The target was a TonB-dependent receptor-like beta-barrel domain-containing protein from Cyanophyceae, possibly represented here by a single domain.

Target sequence: MIAKKLNIAAGYAFIDARIDQDRVFPVGNQLNNAPQHTVGLWTSYEIQSSTFKGLGFGLGLFYVGERQGDLANSYSFPSYVRTDASIFYKRDRFRAALGVKNLFDVEYFDSSYGRNRVFYGEPLTLQGTISLEL

Starting minibinder sequence: EEFVREEPLPDGGRAAFVRSGYRYIFIAFEIDDGRLNIFVNITNDPDLDPDTAFRRMFARYQERRRQ

This is the structural model for those sequences.
């Protein structure tokens, strides 16, 4: 039988950030770039015995709720889910990992400071590491 | 068109950053406290300027080093 190590971490945040006083924008409007709901789920699985000892996999799921794009609350961005995945190997003095951030290359909006200042979220990104104790 | 940047790291390591079209490649290696570390980061981003790309990738490398 293969001994296994499963790790799960989850987080949730609720934030209701609104204009309290302002001469230009309505009181009670949501602040821009301030989603009310965010969820993070991180999980990993590492084989603890046999010839595959030290081999593992990771998965991250990140939900960001709908956001206002400006203080006038005149346009908004939809919620999105970003998925990250990894494979890693740890054995003796050797460690290696290969990861993909934004695995499904979801096109999403990160932030906005006006209709002419809209910023896209980070696209699919490959990341690799190797570490060896000499 | 390619854009290449190389930076020295603390402890005598080296980092290289390459842009080709919309592809950004960051590679760093170092020997730190008897351990060889190699880090690679690759992204394809048509909306990102090279300086911002470099700073983001370098910061990501520094965060990885702390762990």
């Amino acid at each position: 039988m293969i001994a296994k190590k499963l790790n799960i971490a989850a987080g949730y945040a609720f934030i209701d950030a609104r204009i309290d006083q302002d001469r230009v924008f309505p009181v009670g409007n949501q602040l821009n770039n301030a989603p009310q709901h965010t969820v993070g789920l991180w999980t990993s699985y590492e084989i603890q015995s046999s010839t595959f000892k030290g081999l593992g996999f990771g998965l991250g799921l990140f939900y960001v709720g709908e956001r206002q794009g400006d203080l006038a609350n005149s346009y908004s961005f939809p919620s999105y889910v970003r998925t990250d995945a990894s494979i890693f190997y740890k054995r003796d003095r050797f460690r290696a990992a290969l990861g993909v951030k934004n695995l499904f290359d979801v096109e999403y909006f990160d932030s906005s400071y006006g209709r002419n200042r809209v910023f896209y979220g980070e696209p699919l990104t490959l990341q690799g590491t190797i570490s060896l104790e000499l | 068109e390619e854009f290449v940047r190389e930076e020295p790291l603390p402890d005598g390591g080296r980092a290289a950053f390459v842009r080709s079209g919309y592809r950004y490649i960051f590679i760093a290696f170092e020997i730190d406290d008897g351990r060889l570390n190699i880090f690679v980061n690759i992204t394809n981003d048509p909306d990102l300027d090279p300086d911002t790309a470099f700073r983001r990738m370098f910061a990501r490398y520094q965060e990885r080093r702390r762990q």

Binding was never measured; all structures and effects reported here came from a structure prediction model.

## Variant 1

Predicted binding was far weaker with p.Gly34Asp/p.Asn41Leu/p.Arg60Glu. In the parent sequence, Gly34 made a backbone hydrogen bond to target Leu134, Asn41 grazed target residues 125 to 127, and helix residue Arg60 formed a salt bridge with target Glu122, close to the like-charged Lys101. The variant could not be placed reliably, leaving the cause unresolved.

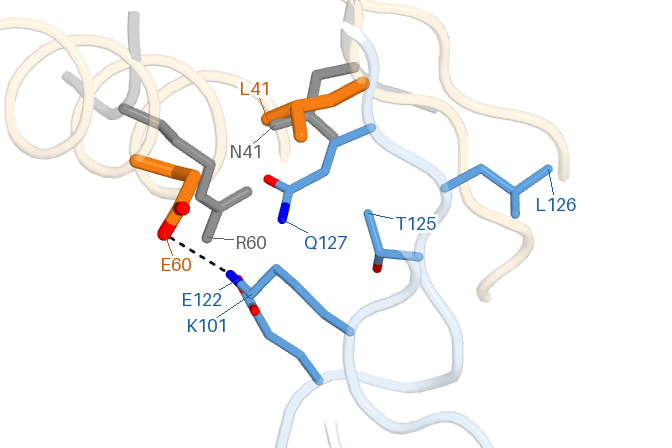
Binder mutations p.Arg60Glu and p.Asn41Leu, with old side chains in gray, new ones in orange, and target Lys101, Glu122 and Thr125 to Gln127 in blue. In every panel, a dashed line is a polar contact in that particular model; some don't hold up in repeat predictions, and the text doesn't count them.

## Variant 2

The model found p.Arg35Lys/p.Leu36Ser/p.Ile38Glu much less likely to bind and gave no dependable complex. Binder Arg35 had hydrogen-bonded to target Ser131 and formed a salt bridge with Glu133, while binder Leu36 and Ile38 paired backbones with target Leu132 and Ile130. Polar replacements for these two hydrophobic residues may have destabilized the binder's fourth strand, which carried this pairing.

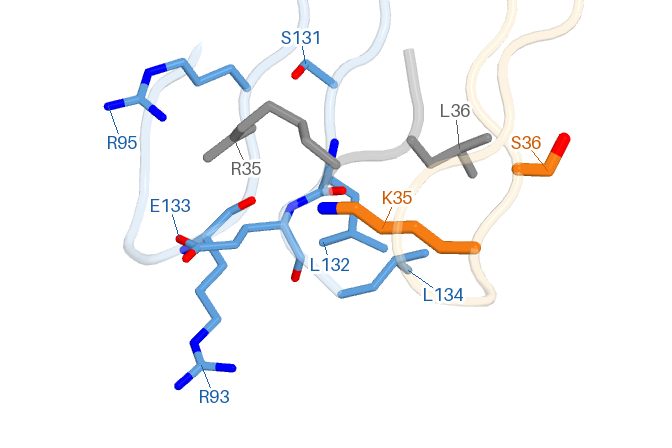
Mutations p.Arg35Lys and p.Leu36Ser, overlaid on the parent pose near target Ser131 to Leu134.

## Variant 3

The combination p.Gly34Met/p.Ile38Val/p.Val40Ala was predicted to be severely damaging. The original residues had made backbone hydrogen bonds to target Leu134, Ile130 and Gly128, respectively, but no credible binding mode remained. Smaller side chains at 38 and 40 could have left the strand poorly supported, particularly as alanine favors strands less than valine does.

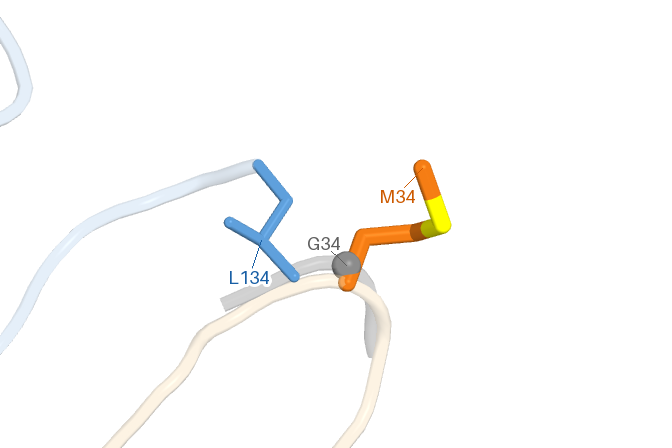
Mutation p.Gly34Met beside target Leu134.

## Variant 4

With p.Arg35Ile/p.Leu36Phe/p.Ile42Ala, predicted binding fell sharply and the complex became uncertain. Isoleucine could not reproduce the salt bridge from binder Arg35 to target Glu133. Phenylalanine added bulk where binder Leu36 had rested on target Leu134, and alanine removed bulk where binder Ile42 paired with target Leu126. Any of these could have contributed.

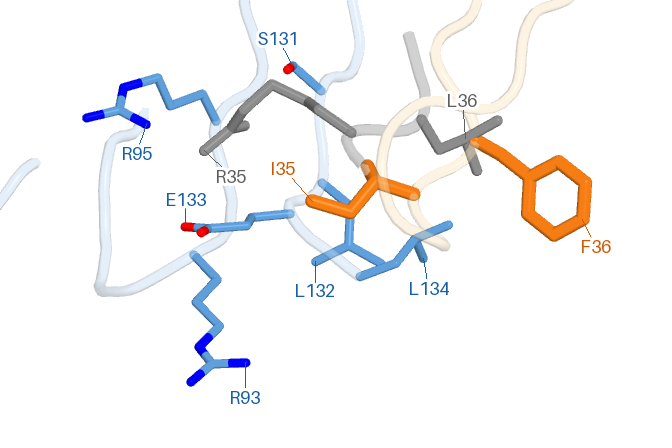
Mutations p.Arg35Ile and p.Leu36Phe, superimposed on the parent pose near target Ser131 to Leu134.

## Variant 5

Introducing p.Val40Gln/p.Asn41Gln/p.Ile42Tyr/p.Arg56His was predicted to weaken binding greatly, with no trustworthy placement. Binder Asn41 and Arg56 had made only marginal contact, whereas Val40 and Ile42 were hydrogen-bonded to the backbone of target Gly128 and Leu126. Losing these two beta-branched residues, which favor an extended chain, was a plausible cause.

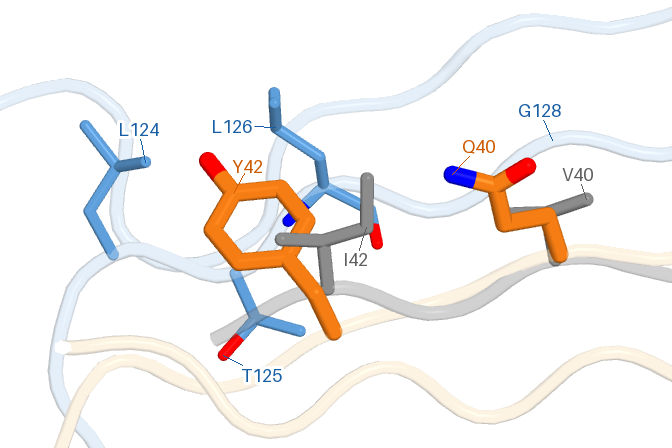
Mutations p.Ile42Tyr and p.Val40Gln, overlaid on the parent pose with target Leu124 to Leu126 and Gly128.

## Variant 6

The mutations p.Ile38Leu/p.Asn41Val/p.Asp45Asn were predicted to be tolerated, leaving binding about the same. Binder Leu38 kept the backbone bond to target Ile130 and also packed against it. Val41 remained as peripheral as the asparagine, and Asn45 still lay against target Pro123. Preserving size apparently preserved the interface, but without a gain the parent sequence was retained.

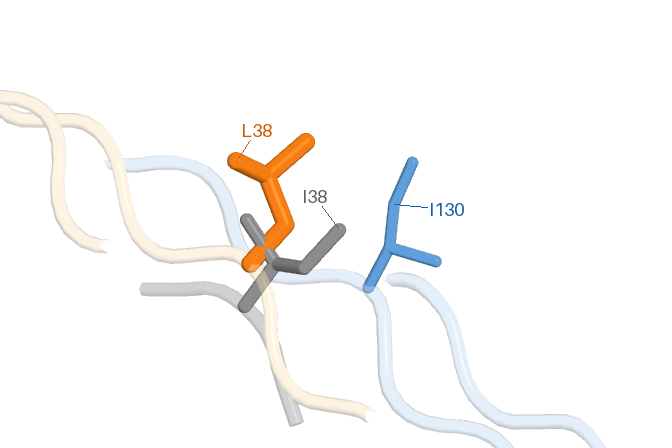
Mutation p.Ile38Leu next to target Ile130.

## Variant 7

Predicted binding was stronger with p.Asp11Arg/p.Arg60Glu/p.Arg64Phe, which became the parent sequence. Reversing the charge at binder position 60 produced a salt bridge with target Lys101, though it placed the glutamate near the like-charged Glu122. Phe64 settled against target Thr129, where the arginine had made no lasting contact. Position 11 stayed clear of the target, and binder Arg35 lost its packing on target Leu132. The added aromatic surface offered a possible explanation, but no mutation was tested alone.

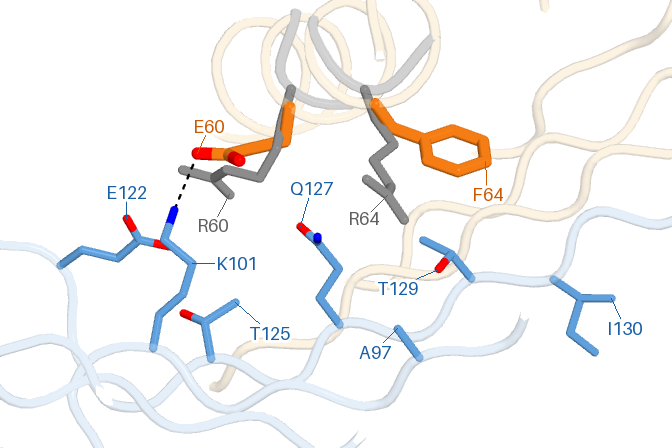
Mutations p.Arg60Glu and p.Arg64Phe, with nearby target residues including Lys101, Glu122 and Thr129.

## Variant 8

By the model, p.Arg35Ser/p.Thr43Leu/p.Asp45Tyr/p.Phe64Met was far less likely to bind, and its position was ill defined. Serine lacked the charge that binder Arg35 had offered target Glu133, and leucine lacked the hydroxyl of binder Thr43, which had hydrogen-bonded to target Leu124 and Thr125. The residues lying against target Pro123 and Thr129 changed too, so the loss could not be localized.

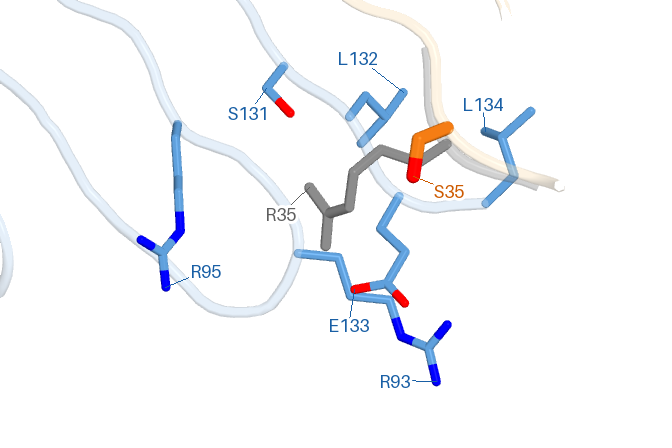
Mutation p.Arg35Ser near target Arg93, Arg95 and Ser131 to Leu134.

## Variant 9

The set p.Arg35Thr/p.Thr43Ser/p.Asp47Gly was predicted to weaken binding. Binder Thr35 still touched target Glu133 but lost the salt bridge and the hydrogen bond to Ser131, and binder Gly47 gave up the aspartate's contact with target Tyr120. Ser43 kept the threonine's hydrogen bonds, which pointed toward the other two mutations. New packing of binder Asn41 on target Thr125 and Gln127 did not compensate.

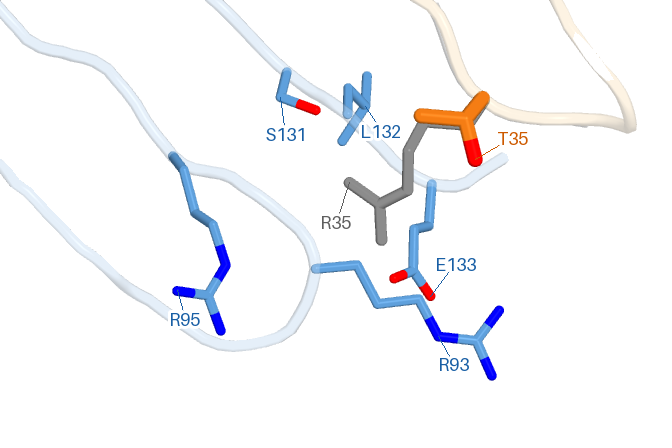
Mutation p.Arg35Thr near target Arg93, Arg95 and Ser131 to Glu133.

## Variant 10

The combination p.Gly34Asp/p.Asn37Leu/p.Asn41Leu/p.Asp45Arg was predicted to be advantageous and was carried forward. Binder Leu37 traded a hydrogen bond to target Ser131 for packing, and Leu41 rested on target Gln127, which the asparagine had only brushed. Asp34 and Arg45 kept the existing contacts with target Leu134 and Pro123. Elsewhere, binder Ile38 gained packing on target Ile130, while Arg35 lost its hydrogen bond to Ser131.

The leucines may have helped by covering more of the target strand, since even polar side chains offer carbon atoms to pack against. All three mutations of variant 1 were now present, so their predicted effect depended on the surrounding sequence.

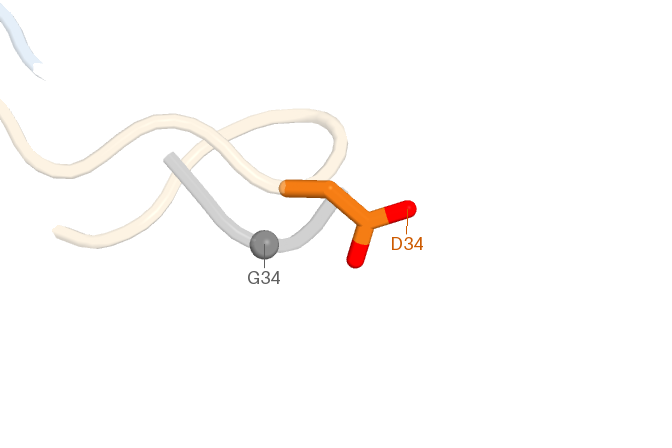
Mutation p.Gly34Asp, with no target residue near enough to be drawn.

## Variant 11

Much weaker binding was predicted for p.Arg35Glu/p.Leu36Lys/p.Leu41Asn/p.Glu60Pro, which had no convincing docked arrangement. Glutamate brought a like charge to where binder Arg35 had lain against target Glu133, lysine put a charge in the position paired with target Leu132, and asparagine replaced the leucine covering target Gln127. Proline removed the partner of target Lys101 and may also have distorted the binder's helix.

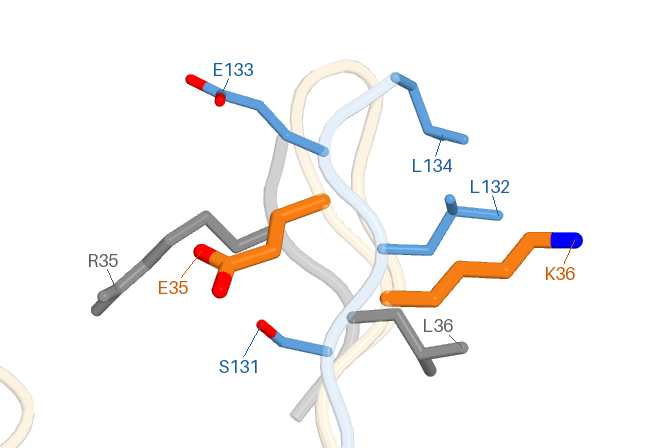
Mutations p.Leu36Lys and p.Arg35Glu alongside target Ser131 to Leu134.

## Variant 12

The mutations p.Arg23Asp/p.Asp34Gly/p.Thr43Val were predicted to be highly damaging. Binder Val43 packed against target Pro123 and Thr125 but lost the hydrogen bonds to Thr125 and the Leu124 backbone. Gly34 kept its backbone bond, and position 23 had no stable contact before or after. Binder Arg45 gained a salt bridge with target Glu122, while Leu37 lost its packing on Ser131. Because valine resembles threonine in shape, the missing hydroxyl was a likely, though unisolated, cause.

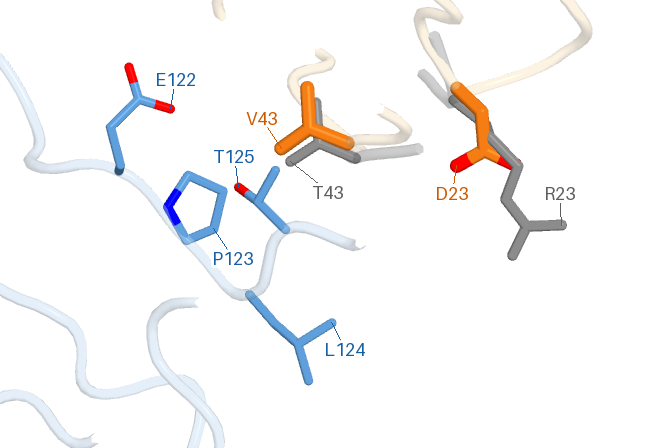
Mutations p.Thr43Val and p.Arg23Asp, with target Glu122 to Thr125.

## Variant 13

For p.Leu37Thr/p.Leu41Phe/p.Arg45Met/p.Glu60Asn, the modelled likelihood of binding dropped steeply and no reliable complex emerged. The first three positions had packed against target Ser131, Gln127 and Pro123, and their replacements may have fitted less well. Neutral Asn60 also could not sustain the salt bridge with target Lys101.

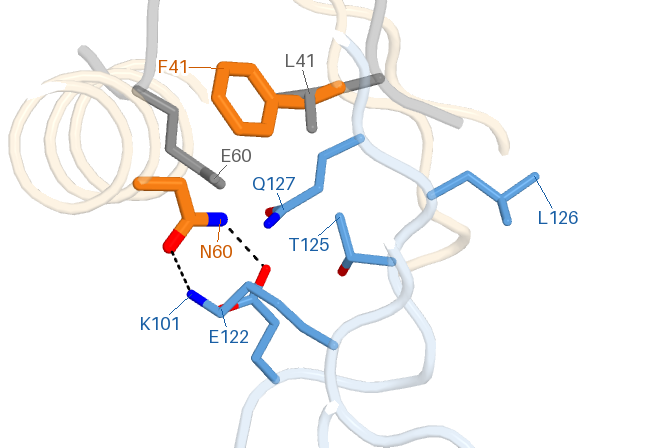
Mutations p.Glu60Asn and p.Leu41Phe near target Lys101, Glu122 and Thr125 to Gln127.

## Variant 14

Predicted binding was again far weaker with p.Leu36Tyr/p.Leu37Phe/p.Arg45Glu, and the binder's placement was uncertain. Two aromatic rings replaced the leucines that had paired with target Leu132 and covered Ser131, possibly crowding the strand. Glutamate also introduced a negative charge where binder Arg45 had touched target Pro123, next to the acidic Glu122.

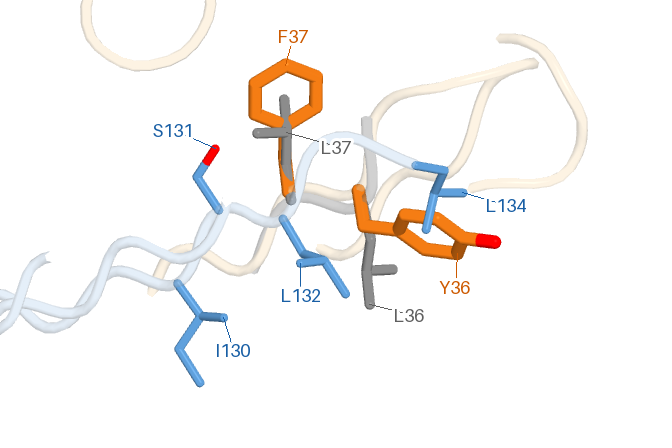
Mutations p.Leu36Tyr and p.Leu37Phe, superimposed on the parent pose with target Ile130 to Leu132 and Leu134.

## Variant 15

The set p.Ala16Val/p.Phe17Leu/p.Asp34Gln was predicted to strengthen binding and became the parent sequence. The contacts did not explain the gain: binder Gln34 kept the aspartate's backbone bond to target Leu134, and positions 16 and 17, in the second strand, remained away from the target. Better internal packing or removal of the charge at 34 might have contributed.

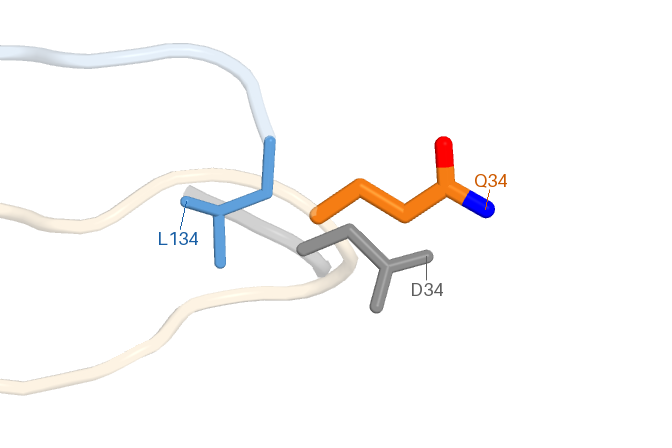
Mutation p.Asp34Gln beside target Leu134.

## Variant 16

According to the model, p.Leu36Gln/p.Thr43Ile/p.Glu60Thr was much less likely to bind, with no well-defined complex. It put a polar side chain opposite target Leu132, removed the hydroxyl that had engaged target Leu124 and Thr125, and withdrew the charge facing target Lys101. Each change echoed earlier predicted losses, but their shares could not be separated.

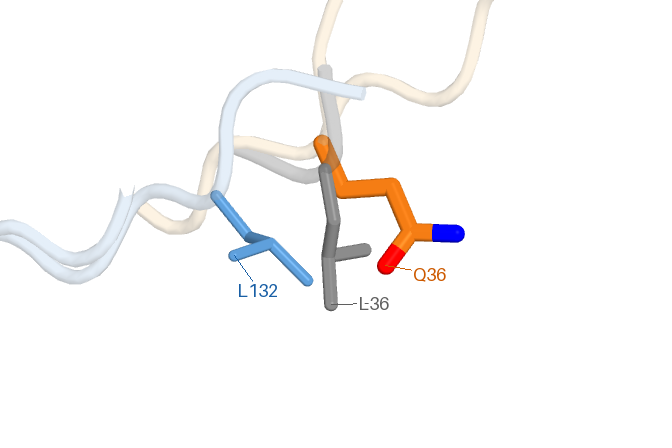
Mutation p.Leu36Gln next to target Leu132.

## Final design and target preferences

Variant 15, which incorporated variants 7 and 10, was the best design. Its predicted binding was far stronger than that of the starting sequence, and its interface was modelled with confidence.

Final sequence: EEFVREEPLPRGGRAVLVRSGYRYIFIAFEIDDQRLLIFVLITNRPDLDPDTAFRRMFAEYQEFRRQ

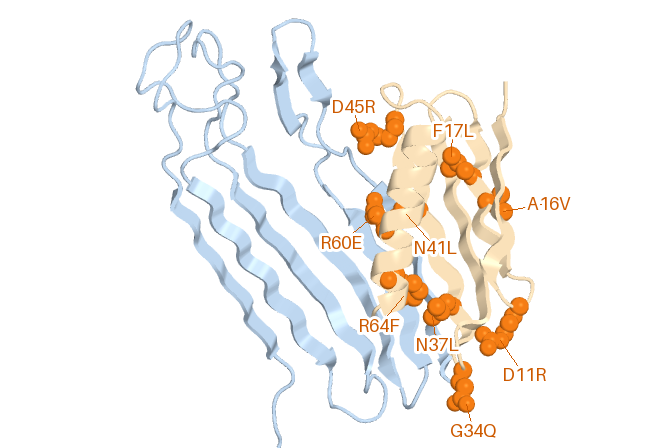
The final complex, with the target in pale blue, the binder in pale orange, and side chains that differ from the start as orange spheres.

The predictions favored a binder strand paired along the target's C-terminal strand, with backbone hydrogen bonds from binder positions 34, 36, 38, 40 and 42 to target Leu134, Leu132, Ile130, Gly128 and Leu126. Position 34 accepted glycine, aspartate or glutamine. The others appeared to need aliphatic side chains: leucine at 36, isoleucine or leucine at 38, valine at 40 and isoleucine at 42. Between them, binder Arg35, Leu37, Phe39 and Leu41 covered target Glu133, Ser131, Thr129 and Gln127, and a small hydroxyl residue at 43 engaged target Leu124 and Thr125. Beyond the strand, the favored design set Arg45 against target Pro123, Asp47 against Tyr120, Glu60 against Lys101 and Phe64 against Thr129.

The predictions disfavored replacing binder Arg35 or Leu36, shrinking or polarizing positions 38, 40 and 42, placing aromatic rings at 37 or 41, and removing the hydroxyl at 43 or the charge at 60. All mutations were made in groups, so these preferences remained inferences about individual positions.